Designing an antibody Fv against YusU

The target is YusU from Bacillales: MNSQALDEFEGLVAKFTELLIGDSSPENIEKIKVWALYSHIHKTMPALTGHWNGLHPEMKAGVRELYEEVRSLNQKLKAENQKLEQQAQPDPANGQES

Starting Fv, with heavy (HC) and light (LC) chains each numbered sequentially: VH: QVQLQESGPGLVKPSETLSLTCTVSGFLESDAEYHWVRQAPGKGLEWLGVIYVSGYKAYNTPFTSRLTISVDTSKNQFSLKLSSVTAADTAVYYCARSDLEGDWHWGQGTLVTVSS VL: EIVLTQSPDFQSVTPKEKVTITCRASQSVSKLLHWYQQKPDQSPKLLIKHASTLQSGIPSRFSGSGSGTDFTLTINSLEAEDAATYYCQQDFSYPYTFGQGTKLEIK

In silico complex, binder last:
């Protein structure tokens, strides 16, 4: 994978991070990479993650904290977007009935 | 909401094998842990072991020689076999499911009495 | 094995009072500590996961705190229906373990 393709992929990850949790700081991009990769490994090779969690409880705890953080940030983002949409949405006669 | 239901004989003779099945609503999820937990009358909760759909399993140390947990994805079930039972194995047996977010869901429990 | 020690073992409590139950782990379990309520002939009911996250349908008078080795369950205005046995549980590392239980009764 050449450097241009890697840069374009990092753009995808940054956009995914922004859409999922509300911003694409370098710290949050790295969190989302771990979150997404762990989720994929667990879904496709649950015996591996099960074994690793058994050997490495600090990593298991860190992953659970990450999952809670991502869920919380995503819920906050969805609530804020709904608030902004309601504030900006015209009444039905103005925006829909015409 | 996932629901779990234990089934199996309520009476088992000493030295025989205790065998229970847990039926899970929907399907067994590959990213969830499926557990057996028991509680002797008037006593606390004791974790017996866990299985994943993949067949990965871990048992509590005192049970490693007597306990077998298995999964049947076609029936949405996982099972417990505890061999060579004694009166000390009399308990309410619970099945449970936990996930990556730390949520735990429990069956209603089934009493198994070990008696002649 | 991680031993969870609850305190007290038993408490008789007047309605509307604040109740505090502690759970001490023999080694750190991070935040992977959960609280259950169990009434006679019922399965354990999850109240709080990860030390402090209140579960859906659980009254707001229940709260939890702590991390590492020291955890607390608080009931801020005891109701008669809160009479039960309470357990802490860790799922940090195998074997998963439970506290010995705390029985609450209403005076």
């Amino acid at each position: 994978m050449n450097s241009q393709a890697l840069d374009e992929f990092e753009g995808l990850v940054a956009k995914f991070t922004e859409l999922l949790i509300g911003d694409s700081s370098p710290e949050n991009i790295e969190k989302i990479k771990v979150w997404a990769l762990y989720s994929h490994i667990h879904k496709t090779m649950p015996a591996l993650t099960g074994h690793w969690n058994g050997l490495h409880p600090e990593m298991k705890a860190g992953v659970r904290e990450l999952y809670e953080e991502v869920r919380s940030l995503n819920q906050k983002l969805k609530a804020e977007n709904q608030k902004l949409e309601q504030q900006a949405q015209p009444d039905p006669a103005n925006g829909q009935e015409s | 909401q996932v629901q779990l239901q234990e089934s199996g004989p309520g009476l088992v003779k000493p030295s025989e094998t205790l065998s229970l099945t847990c039926t899970v609503s929907g399907f067994l999820e590959s990213d969830a842990e499926y557990h057996w937990v028991r509680q002797a009358p008037g006593k606390g909760l004791e974790w017996l072991g866990v299985i994943y759909v993949s067949g990965y399993k871990a048992y509590n140390t005192p049970f490693t020689s007597r306990l077998t947990i298995s999964v049947d994805t076609s029936k949405n079930q996982f099972s417990l076999k505890l061999s060579s039972v004694t009166a000390a194995d009399t308990a309410v047996y619970y099945c449970a499911r936990s996930d990556l977010e730390g949520d735990w869901h429990w069956g209603q429990g089934t009493l198994v009495t070990v008696s002649s | 094995e991680i031993v969870l020690t609850q305190s007290p073992d038993f408490q008789s409590v007047t309605p509307k009072e604040k109740v505090t139950i502690t759970c001490r782990a023999s080694q750190s379990v991070s935040k992977l500590l959960h609280w259950y309520q169990q009434k006679p002939d019922q399965s354990p009911k999850l109240l709080i996961k990860h030390a402090s996250t209140l579960q859906s349908g659980i009254p707001s008078r229940f709260s939890g705190s702590g991390s590492g080795t020291d955890f607390t369950l608080t009931i801020n205005s005891l109701e008669a229906e809160d009479a039960a046995t309470y357990y802490c549980q860790q799922d940090f590392s195998y074997p998963y373990t439970f506290g010995q239980g705390t029985k609450l009764e209403i005076k």

All structures and binding effects here are predicted by computation, not measured.

1. Where does HC Glu101Met with LC Ser30Asn and His50Asn land relative to the starting baseline? Prediction: Above it, becoming the new baseline. In CDR-H3, methionine lies against target Tyr67 and Glu68, plausibly suiting that aromatic and acidic patch better than glutamate. LC Asn30 (CDR-L1) trades a hydrogen bond to target Glu65 for contact with Ala61, while LC Asn50 (CDR-L2) stays bonded to target Arg64 but releases Glu68.

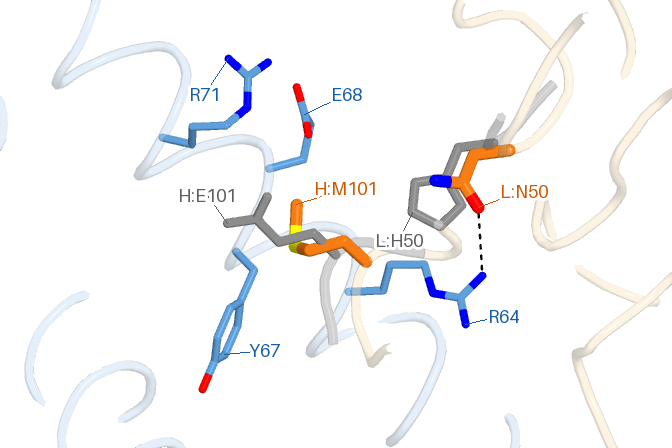
LC His50Asn and HC Glu101Met (old gray, new orange) beside target Arg64, Tyr67 and Glu68 (blue). Dashes in these pictures mark polar contacts in a single prediction; some don't hold up in repeat predictions, and the text doesn't count them.

2. Do LC Leu32Gln, Asp91Tyr and Phe92Tyr weaken or strengthen association? Prediction: They weaken it greatly. No reliable complex emerges. In the baseline, LC Leu32 (CDR-L1) covers target Lys60, Ala61 and Arg64, and LC Asp91 (CDR-L3) forms a salt bridge with that arginine, which tyrosine cannot reproduce.

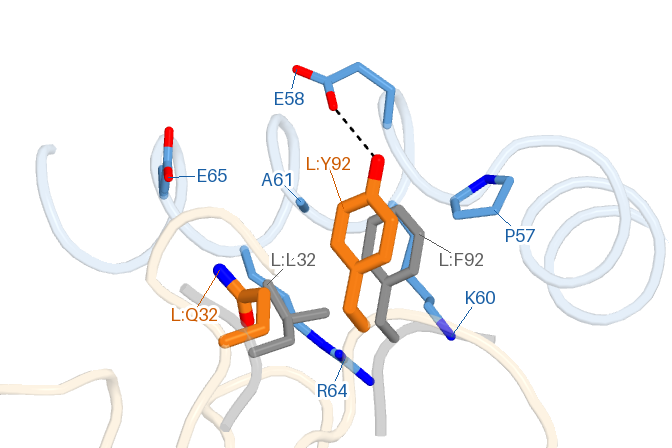
LC Phe92Tyr and Leu32Gln near target Pro57, Lys60 and Arg64.

3. Do HC Asp31Arg and Gly102Met with LC Phe92Glu raise, lower or preserve binding? Prediction: They lower it sharply. The new contacts are uncertain. LC Phe92 (CDR-L3) rests on target Pro57, Glu58 and Ala61 in the baseline, so glutamate there might meet repulsion.

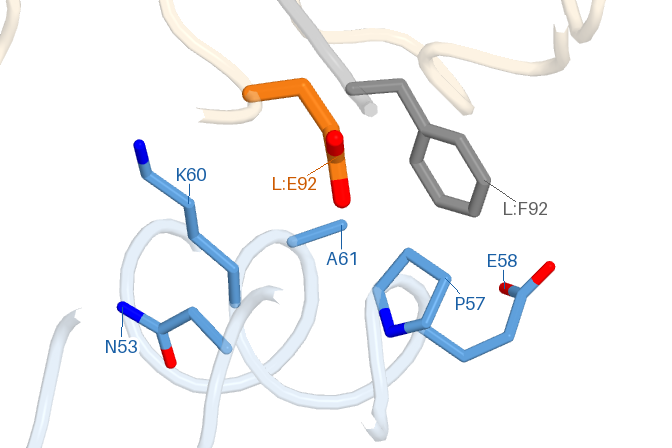
LC Phe92Glu near target Pro57, Glu58 and Ala61.

4. Gain, loss or no change from HC Ser54Glu, Ala58Glu and Leu100Ile? Prediction: Gain, and all three join the baseline. In CDR-H2, HC Glu54 meets target Pro46 and hydrogen-bonds to Ala47's backbone, while HC Glu58 makes no lasting contact. HC Ile100 (CDR-H3) keeps leucine's nonpolar contacts with target Val63 and Tyr67 but loses Tyr38. No single change can take the credit.

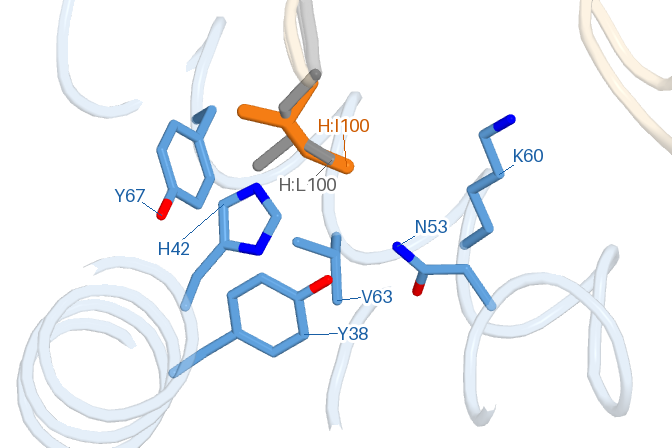
HC Leu100Ile near target Tyr38, Val63 and Tyr67.

5. HC Ser30Asn and Asp31Asn would impair recognition: true? Prediction: Not true; it stays about steady, and the baseline stands. These CDR-H1 positions lose a hydrogen bond and a salt bridge to target Lys43 but retain the backbone bond to His42, suggesting that the bridge is dispensable.

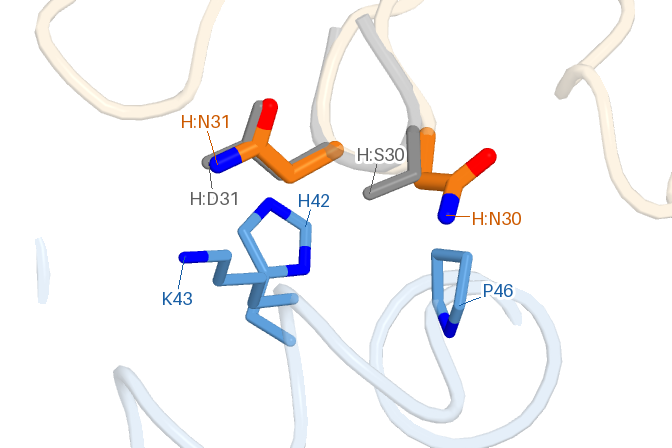
HC Asp31Asn and Ser30Asn near target His42 and Lys43.

6. Where does HC Asp99Ala and Ile100Met with LC Leu32Phe land against the baseline? Prediction: Far below it. No dependable binding arrangement appears. HC Asp99 (CDR-H3) only grazes target Arg64, whereas the isoleucine and leucine both provide packing that differently shaped side chains may disturb.

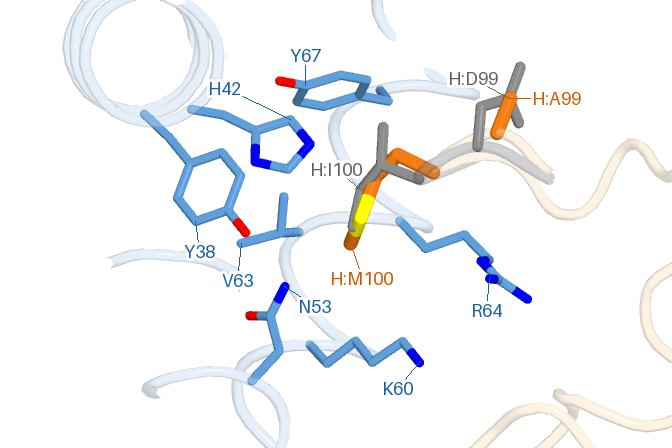
HC Ile100Met and Asp99Ala near target Val63, Arg64 and Tyr67.

7. Do HC Ser30Gln and Asp31Leu with LC Phe92His weaken or strengthen association? Prediction: They weaken it severely. The original residues engage target His42, Lys43, Pro57 and Glu58, but this candidate cannot be placed reliably, leaving the cause open.

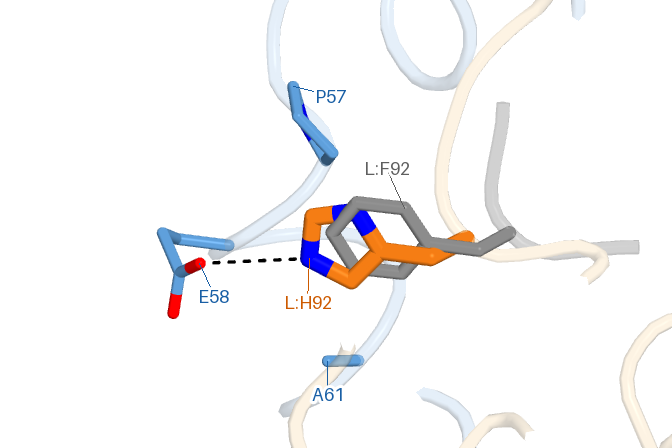
LC Phe92His near target Pro57 and Glu58.

8. Do HC Ser30Arg and LC Tyr94Asn raise, lower or preserve binding? Prediction: They raise it, and both enter the baseline. Serine bonds to the backbone of target Lys43; arginine also reaches that of Thr44, probably helped by its length and multiple hydrogen-bond donors. LC Asn94 (CDR-L3) gives up tyrosine's contact with target Gly54.

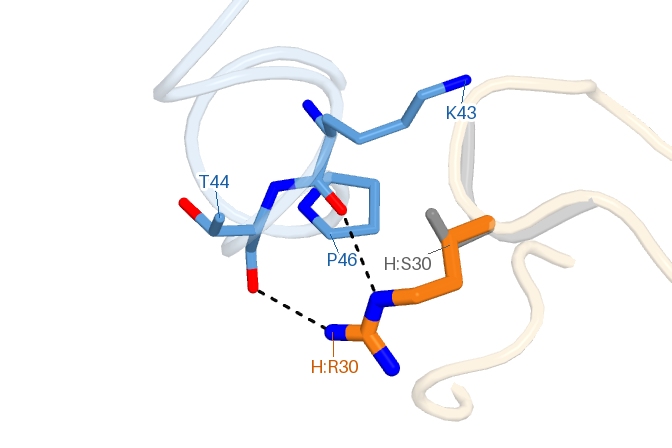
HC Ser30Arg near target Lys43 and Thr44.

9. Gain, loss or no change from HC Tyr56Gln with LC Leu32Glu and Asp91Gln? Prediction: A large loss. The geometry is unresolved, but the changes remove the CDR-H2 ring lying on target Ala47, Gly50 and His51, along with a nonpolar neighbor and the charge partner of target Arg64.

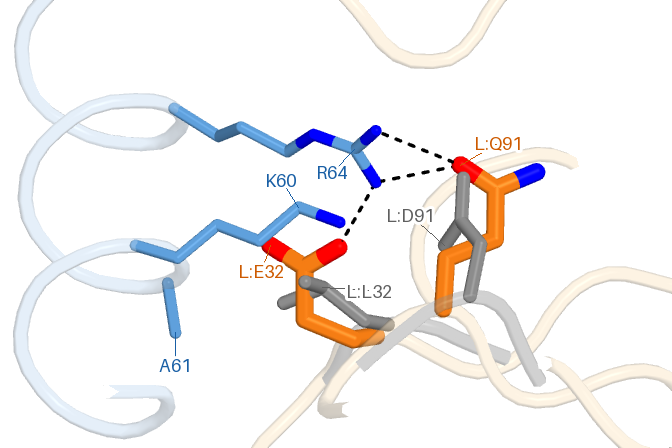
LC Leu32Glu and Asp91Gln near target Lys60 and Arg64.

10. HC Glu54Leu with LC Leu32His and Tyr96Glu would impair recognition: true? Prediction: True, severely. Histidine keeps leucine's contacts, but LC Glu96 (CDR-L3) lacks tyrosine's hydrogen bond to target Lys60. CDR-H1 also loses its bonds to target His42, Lys43 and Thr44, so both chains may contribute.

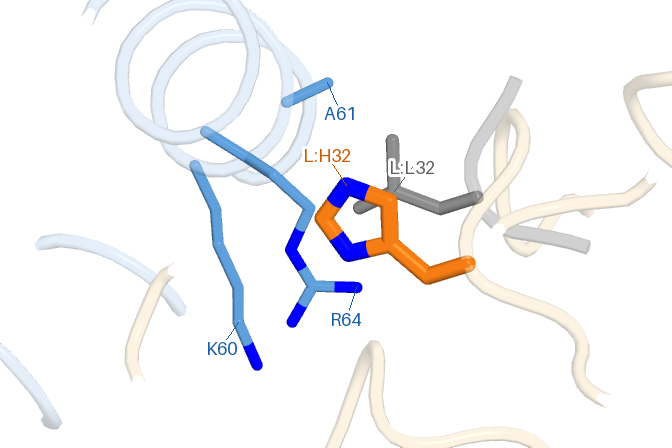
LC Leu32His near target Lys60, Ala61 and Arg64.

11. Where does HC Met101Glu with LC Asn30Ser and Asn50His land against the baseline? Prediction: Below it. Reversing candidate 1 gives HC Glu101 a salt bridge to target Arg71 and LC His50 a bond to target Glu68. These apparently fail to repay the loss of methionine's packing and LC Asn30's hydrogen bond to target Glu58.

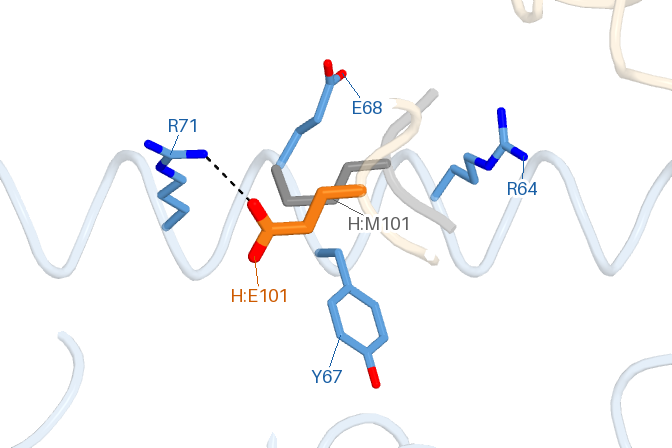
HC Met101Glu near target Tyr67, Glu68 and Arg71.

12. Do HC Met101Ile and LC Asn50Trp weaken or strengthen association? Prediction: They weaken it greatly. The shorter, branched isoleucine keeps target Tyr67 but misses Glu68 and Arg71. Tryptophan leans on target Arg64 and Glu65 without asparagine's hydrogen bond, so bulk may be a poor substitute.

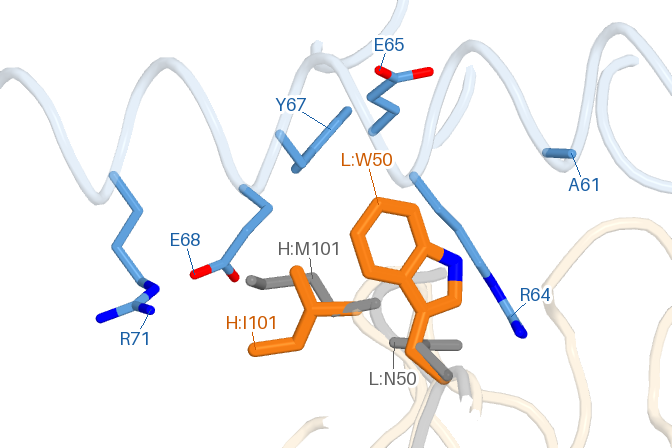
HC Met101Ile and LC Asn50Trp near target Arg64 and Tyr67.

13. Do HC Glu54Trp and Gly102Glu with LC Asn50Asp raise, lower or preserve binding? Prediction: They lower it sharply. Tryptophan adds contact with target Ala47 and aspartate pairs with target Arg64, while HC Glu102 (CDR-H3) finds no steady partner. HC Arg30 loses its bonds to the target backbone, which may outweigh the additions.

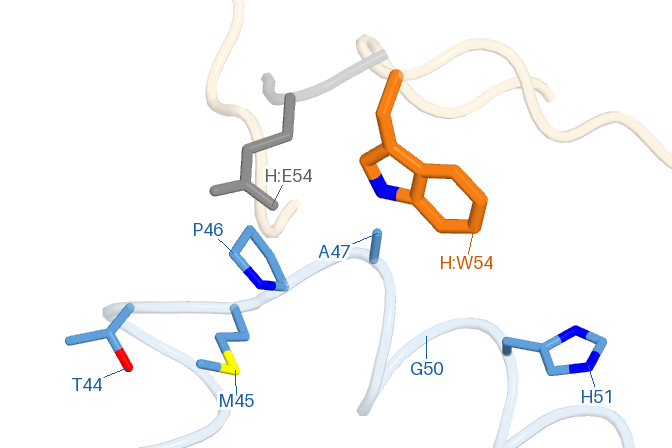
HC Glu54Trp near target Pro46 and Ala47.

14. Gain, loss or no change from HC Gly102Asp and LC Leu32Tyr? Prediction: A large loss. Aspartate gains a salt bridge to target Arg64, and tyrosine bonds to target Ala61's backbone but leaves Lys60. LC Asn30 and Asn50 lose their hydrogen bonds, perhaps because the larger residues crowd this region.

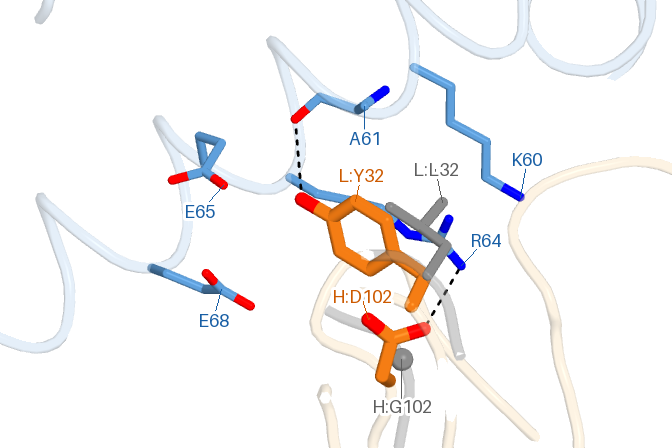
LC Leu32Tyr and HC Gly102Asp near target Ala61 and Arg64.

15. HC Arg30Asn with LC Ser28Tyr and Tyr96Ile would impair recognition: true? Prediction: True, greatly. The shorter asparagine loses the backbone bonds to target Lys43 and Thr44, and isoleucine has no hydroxyl to offer target Lys60. New packing between LC Tyr28 (CDR-L1) and target Glu58 seems insufficient to compensate.

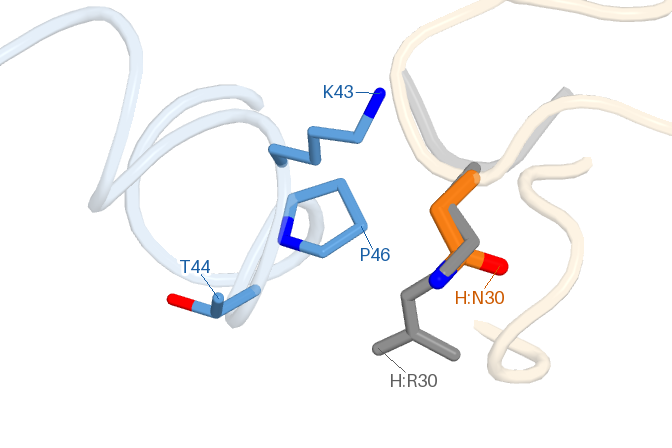
HC Arg30Asn near target Lys43 and Thr44.

16. Where does HC Asp31His with Glu54Leu land against the baseline? Prediction: Below it. Leucine still meets target Pro46, and histidine keeps the backbone bond to target His42. However, aspartate's packing and salt bridge with target Lys43 disappear, as do HC Arg30's hydrogen bonds, suggesting a wider loosening of CDR-H1.

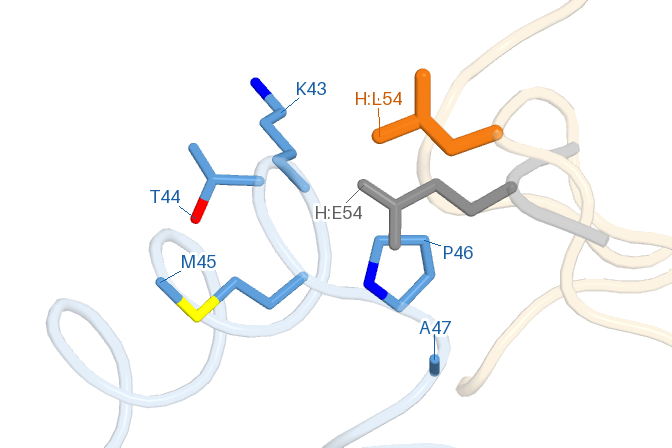
HC Glu54Leu near target Thr44, Pro46 and Ala47.

Candidate 8, which also carries the changes from candidates 1 and 4, is the best overall and is predicted to bind far better than the start: VH: QVQLQESGPGLVKPSETLSLTCTVSGFLERDAEYHWVRQAPGKGLEWLGVIYVEGYKEYNTPFTSRLTISVDTSKNQFSLKLSSVTAADTAVYYCARSDIMGDWHWGQGTLVTVSS VL: EIVLTQSPDFQSVTPKEKVTITCRASQSVNKLLHWYQQKPDQSPKLLIKNASTLQSGIPSRFSGSGSGTDFTLTINSLEAEDAATYYCQQDFSNPYTFGQGTKLEIK

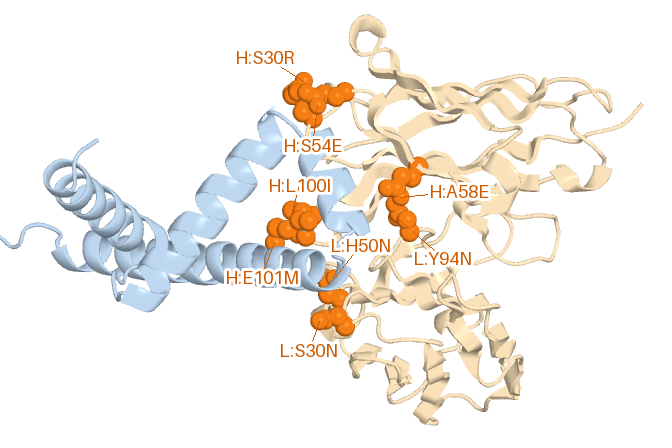
The final complex, target pale blue and binder pale orange, with side chains that differ from the start as orange spheres.

Against YusU, the predictions favor a long hydrogen-bond donor, HC Arg30, at the backbone of target Lys43 and Thr44, with HC Asp31 beside target His42. Aromatic HC Tyr52 and Tyr56, joined by HC Glu54, cover the target's helical stretch from Pro46 to His51. Nonpolar HC Ile100 and Met101 suit the surface around target Val63 and Tyr67.

Around target Lys60 and Arg64, the predictions favor aliphatic LC Leu32, acidic LC Asp91 and hydrogen-bonding LC Asn50 and Tyr96, with aromatic LC Phe92 and polar LC Asn30 at target Glu58. They argue against enlarging HC Gly102 or replacing LC Leu32, Asp91, Phe92 or Tyr96: every such candidate fares far worse, although none isolates a single change. They also discourage adding a salt bridge at the expense of existing packing and hydrogen bonds.